Q: What surface does this nanobody cover on its target, a YbbR-like domain-containing protein from Candidatus Firestonebacteria?

Target: MPQKRIESEKIKQILKDAFTKNLRYKIIALIIAIAAWAYVSIDENITVKLDVPFKLDYSNDTGLVAIGDIPKDITVTLWGPVDSVRALGPSQVKATLEIGTPVKGDMKFEITPRNVYVPADNVKVLKVDPSKIKLNFQKYNEKK

Starting binder: EVQLVESGGGLVQAGGSLRLSCVASGITISSHILAWYRQPPGNERDWVATIRGDRTLYADSVKGRFTVSRDNAKNTLYLQMNSLEPEDTATYYCWDNNENIWGQGTLVTVSS

A: The site is a patch of strands and loops from the middle and C-terminal end of the chain. Every structure and outcome here is computed, and nothing is measured. Numbering runs sequentially along each chain, without an antibody scheme. Each trial mutates the parent, meaning the best design so far.

Q: The starting binder has no reliable pose, so its residues have no assignable partners. How does R52Q, in CDR2, alter recognition?

A: Predicted recognition worsens. Glutamine removes a positive charge, but the placement stays uncertain, so no contact explains the decline.

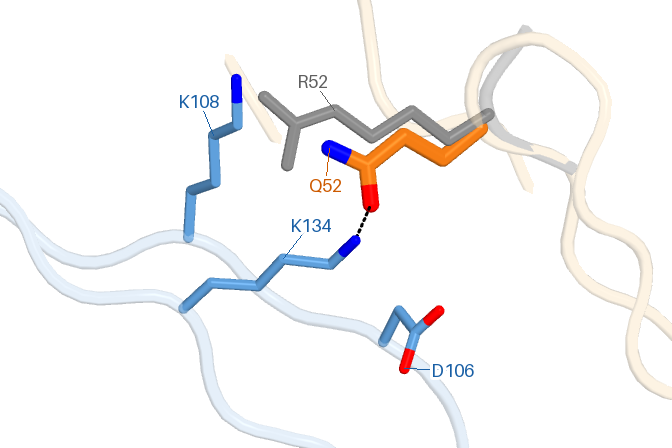
R52Q near target D106, K108 and K134, with the old side chain gray, the new one orange and target residues blue. These views use one predicted model apiece and draw its polar contacts as dashes; some don't hold up in repeat predictions, and the text doesn't count them.

Q: Is D54S/N100R, spanning CDR2 and CDR3, a downgrade from the parent?

A: Yes, a predicted downgrade. The pair makes the binder more positive without settling it on the target, and neither mutation can be singled out.

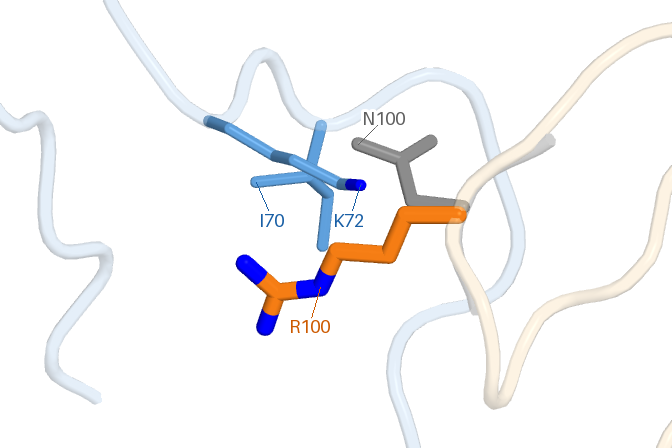
N100R with target I70 and K72.

Q: If I introduce R52K/N97F, again in CDR2 and CDR3, does binding go down?

A: Yes, it is predicted to drop. Lysine keeps the charge and phenylalanine adds a ring, but no dependable interface emerges.

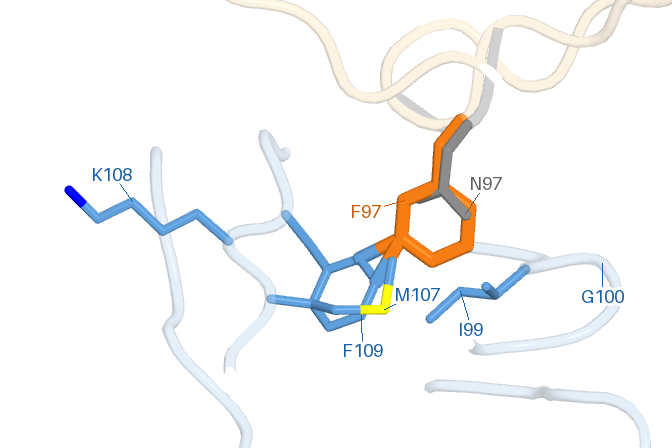
N97F with target I99, M107 and F109.

Q: Is I33M/R52N, in CDR1 and CDR2, worth pursuing?

A: No, it is expected to bind worse. With a more flexible hydrophobe and a short amide, the pose remains unresolved.

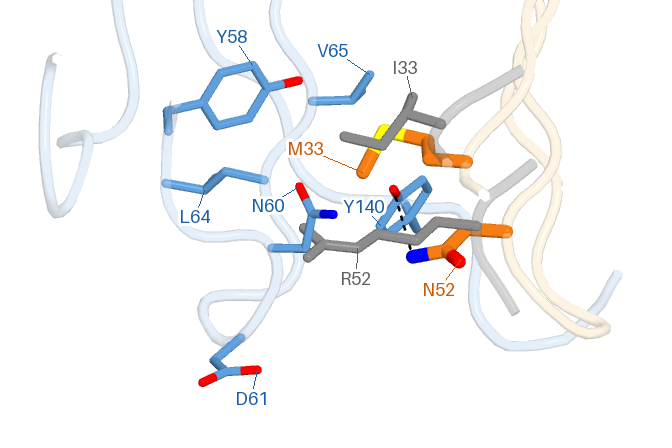
I33M/R52N with target Y58, D61 and Y140.

Q: Does N97S/N98Y, both in CDR3, improve binding, or is it a liability?

A: It is a predicted liability. Exchanging neighbouring amides for a small hydroxyl and an aromatic yields no trustworthy contacts to interpret.

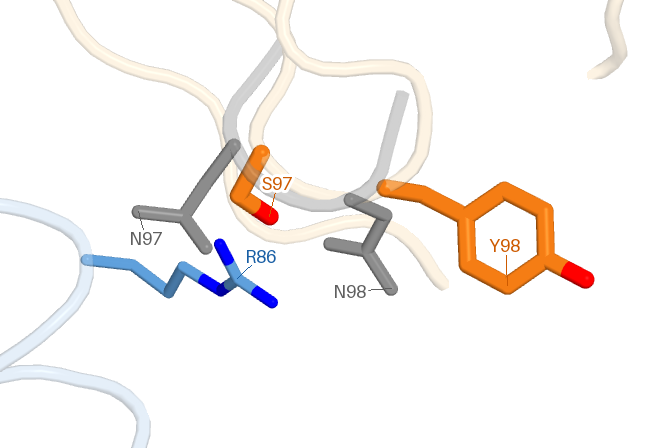
N97S/N98Y with target R86.

Q: How does D54I, in CDR2, affect recognition?

A: Modelled recognition is about unchanged. Replacing the acid with a hydrophobe leaves the pose uncertain, and the mutation is not kept.

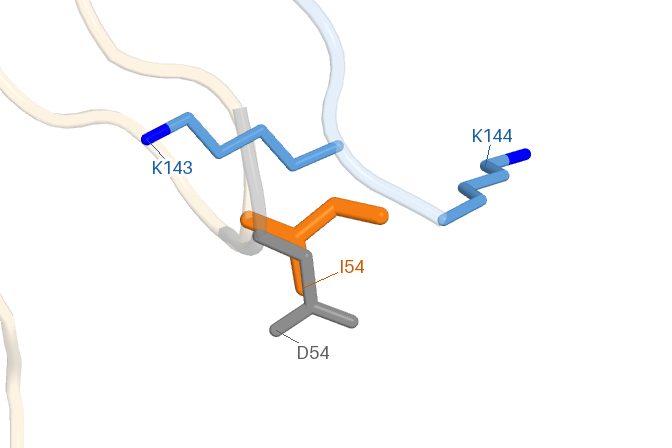
D54I with target K143 and K144.

Q: Should N100K, in CDR3, count as a downgrade?

A: Yes, by prediction. This added positive charge brings no convincing pose either, so the cause is unclear.

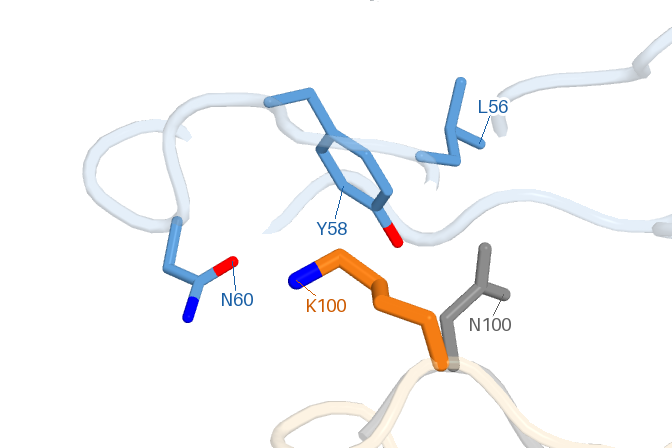
N100K with target L56, Y58 and N60.

Q: If I introduce T50F, in CDR2, does binding fall?

A: No, predicted binding rises sharply, and this becomes the parent. The binder now has a credible pose, with F50 against target V65 and I67. The ring probably covers these nonpolar strand residues as the small, polar threonine cannot.

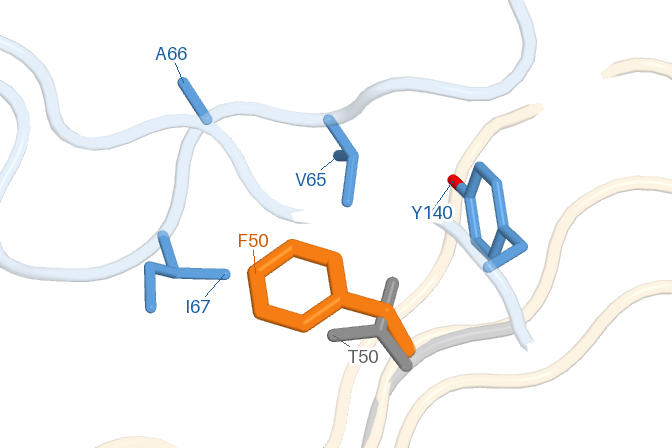
T50F with target V65, A66, I67 and Y140.

Q: In this parent, binder N100 hydrogen-bonds to the backbone of target F54 and P71. Is N100D worth pursuing?

A: No, it is predicted to bind worse. D100 merely rests against target K55. Binder E99 loses its salt bridge to that lysine, and binder W95 leaves target I70. Binder N98 gains a backbone hydrogen bond to K55 and binder W102 meets target K72, but binder R45 also nears K72, pairing like charges. Aspartate lacks asparagine's hydrogen-bond donor, which may unseat CDR3.

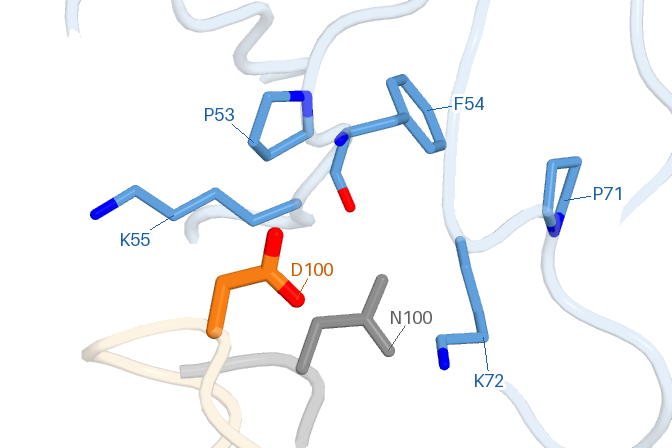
N100D with target F54, K55, P71 and K72.

Q: Binder F50 lies on target V65 and I67. Is F50L an improvement or a liability?

A: A severe liability in the prediction, with no reliable pose left. Leucine is also hydrophobic, so the patch seems to need something more specific, perhaps the ring's broad, flat face.

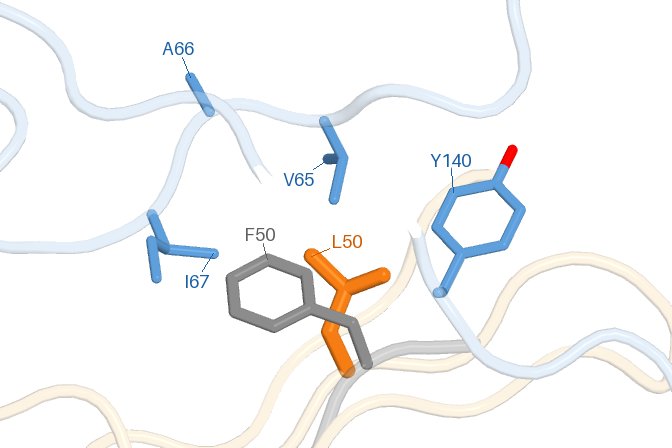
F50L with target V65, I67 and Y140.

Q: Binder R55, in CDR2, forms a salt bridge with target D61 and leans on target Y140. How does R55I alter recognition?

A: Predicted recognition worsens greatly, and the pose becomes uncertain. Short, branched isoleucine cannot pair with the acid and may not reach the tyrosine. This trial does not separate those effects.

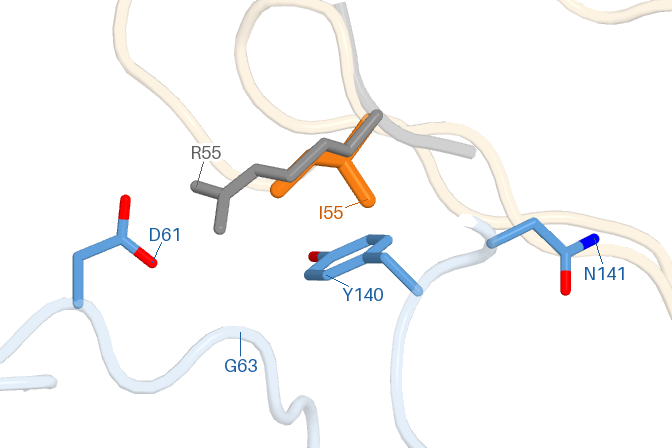
R55I with target D61, Y140 and N141.

Q: Binder R52 touches target D61 and Y140, with a salt bridge to the former. Is R52F a downgrade?

A: Yes, a large predicted one, again without a dependable pose. A rigid ring with no polar groups may fit poorly beside the aspartate and the tyrosine's hydroxyl.

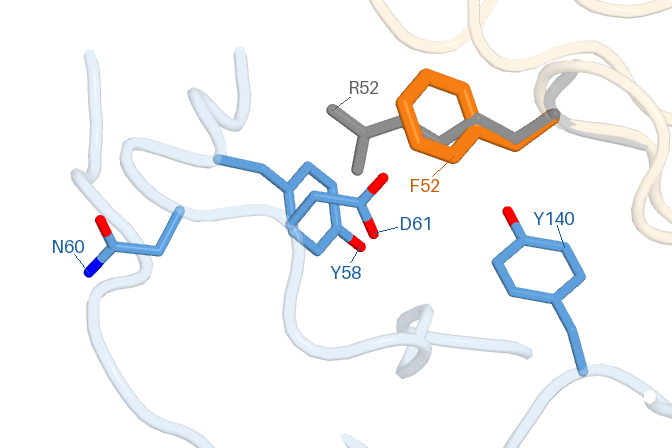
R52F with target Y58, D61 and Y140.

Q: Binder R52 has those same contacts, while binder N97 only grazes target L56 and Y58. If I introduce R52Q/N97Q, does binding go down?

A: No, it is predicted to climb substantially, and both mutations enter the parent. Q52 hydrogen-bonds to target Y140. Q97 lies against target Y58 and hydrogen-bonds to it and to the backbone of target A66, probably because glutamine reaches farther than asparagine.

Both salt bridges to target D61, from binder positions 52 and 55, disappear, so they are dispensable here. Binder Y37 also loses its hydrogen bond to the target G68 backbone, and binder L57 leaves target Q138. Neither mutation earns the credit alone. R52Q by itself scores as a loss in the starting binder, but that background lacks F50.

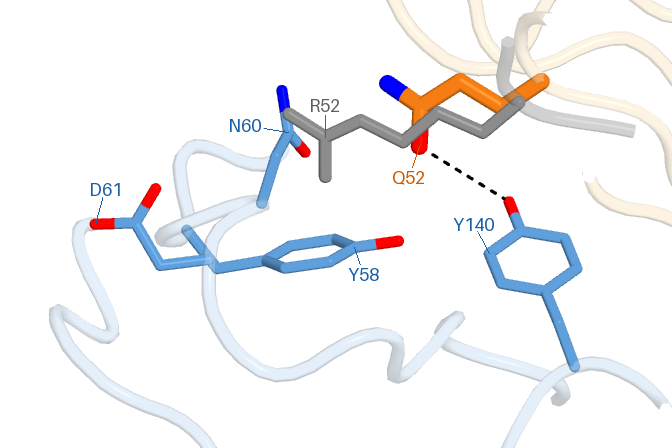
R52Q with target Y58, N60, D61 and Y140.

Q: Binder F50 still covers target V65 and I67, and binder L57, in CDR2, sits against target Y140. Is F50V/L57I worth pursuing?

A: No, predicted binding is weaker, though the pose survives. V50 only brushes target V65, I67 and Y140. I57 contacts target Q138 and Y140, and binder Y37 regains its bond to the target G68 backbone. Thinner packing at position 50 is a plausible cause, although this pair does not isolate it.

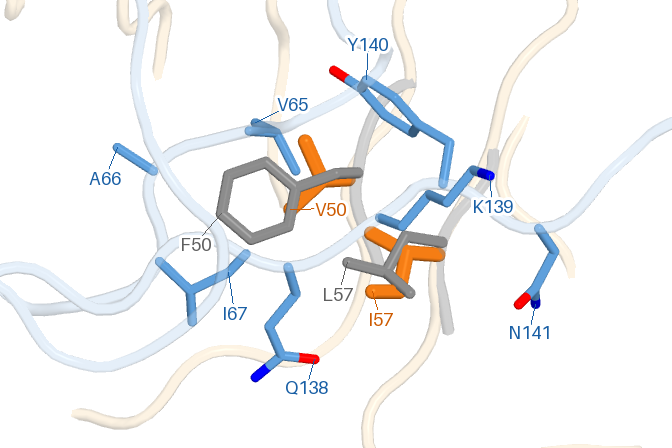
F50V/L57I with target V65, I67, Q138 and Y140.

Q: Binder I33 and Q97 both press on target Y58, and Q97 hydrogen-bonds to it and to the target A66 backbone. Does I33D/Q97F help, or is it a liability?

A: It is a major predicted liability, and the placement is no longer reliable. Aspartate puts a charge at a nonpolar contact, while phenylalanine cannot make glutamine's hydrogen bonds. Either could be responsible.

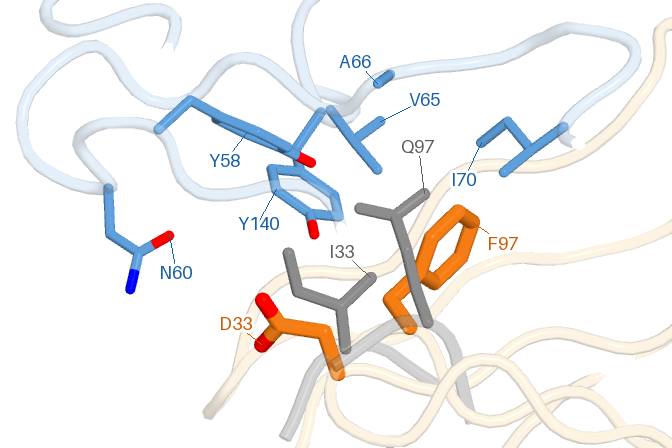
I33D/Q97F with target Y58, A66 and I70.

Q: Binder F50 rests on target V65 and I67, and binder R55 on target Y140. How does F50W/R55Y alter recognition?

A: Modelled recognition is far worse, with no credible pose. Tryptophan may be too bulky for the patch, or tyrosine may lack arginine's flexible reach. The pair leaves that open.

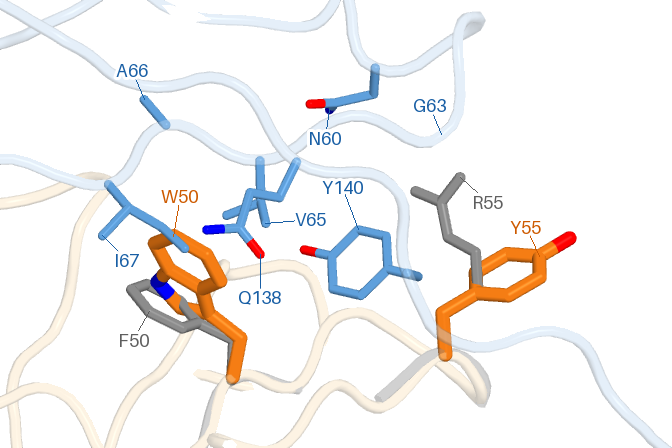
F50W/R55Y with target V65, I67 and Y140.

Q: Which design comes out best overall?

A: The one carrying T50F/R52Q/N97Q. It has a confidently modelled interface and is predicted to bind far better than the start.

Final binder: EVQLVESGGGLVQAGGSLRLSCVASGITISSHILAWYRQPPGNERDWVAFIQGDRTLYADSVKGRFTVSRDNAKNTLYLQMNSLEPEDTATYYCWDQNENIWGQGTLVTVSS

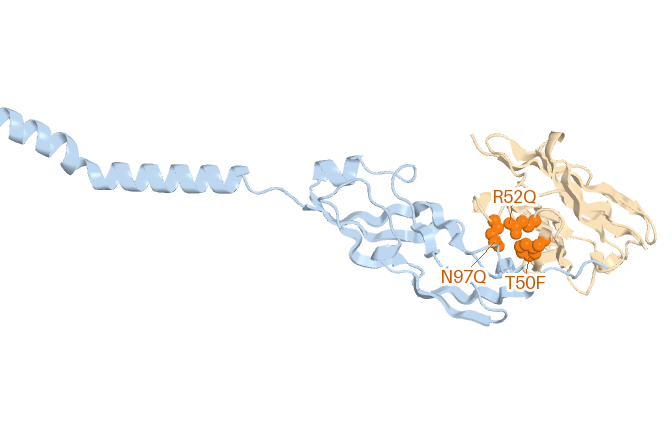
The final complex, with the target pale blue, the binder pale orange and side chains that differ from the start as orange spheres.

Q: What does this target want from a binder?

A: The predictions favor a hydrophobic centre with well-placed polar contacts around it. Phenylalanine at binder position 50 covers target V65 and I67, with framework W47 also on I67 and binder W95 on target I70. Binder I33 and Q97 meet target Y58, and the glutamine also reaches the target A66 backbone.

Around target Y140, the models favor binder Q52 for a hydrogen bond, introduced together with Q97, and binder R55 and L57 for packing. Binder T56 and Y58 hydrogen-bond through their backbones to target N141. In CDR3, E99 pairs with target K55, and N100 offers a neutral amide to the backbone of target F54 and P71.

The predictions argue against leucine or threonine at binder position 50, phenylalanine at 52, isoleucine at 55, and aspartate or lysine at 100. F50V/L57I, I33D/Q97F and F50W/R55Y are disfavored as pairs. Close packing and well-positioned amides appear to matter more here than salt bridges to target D61.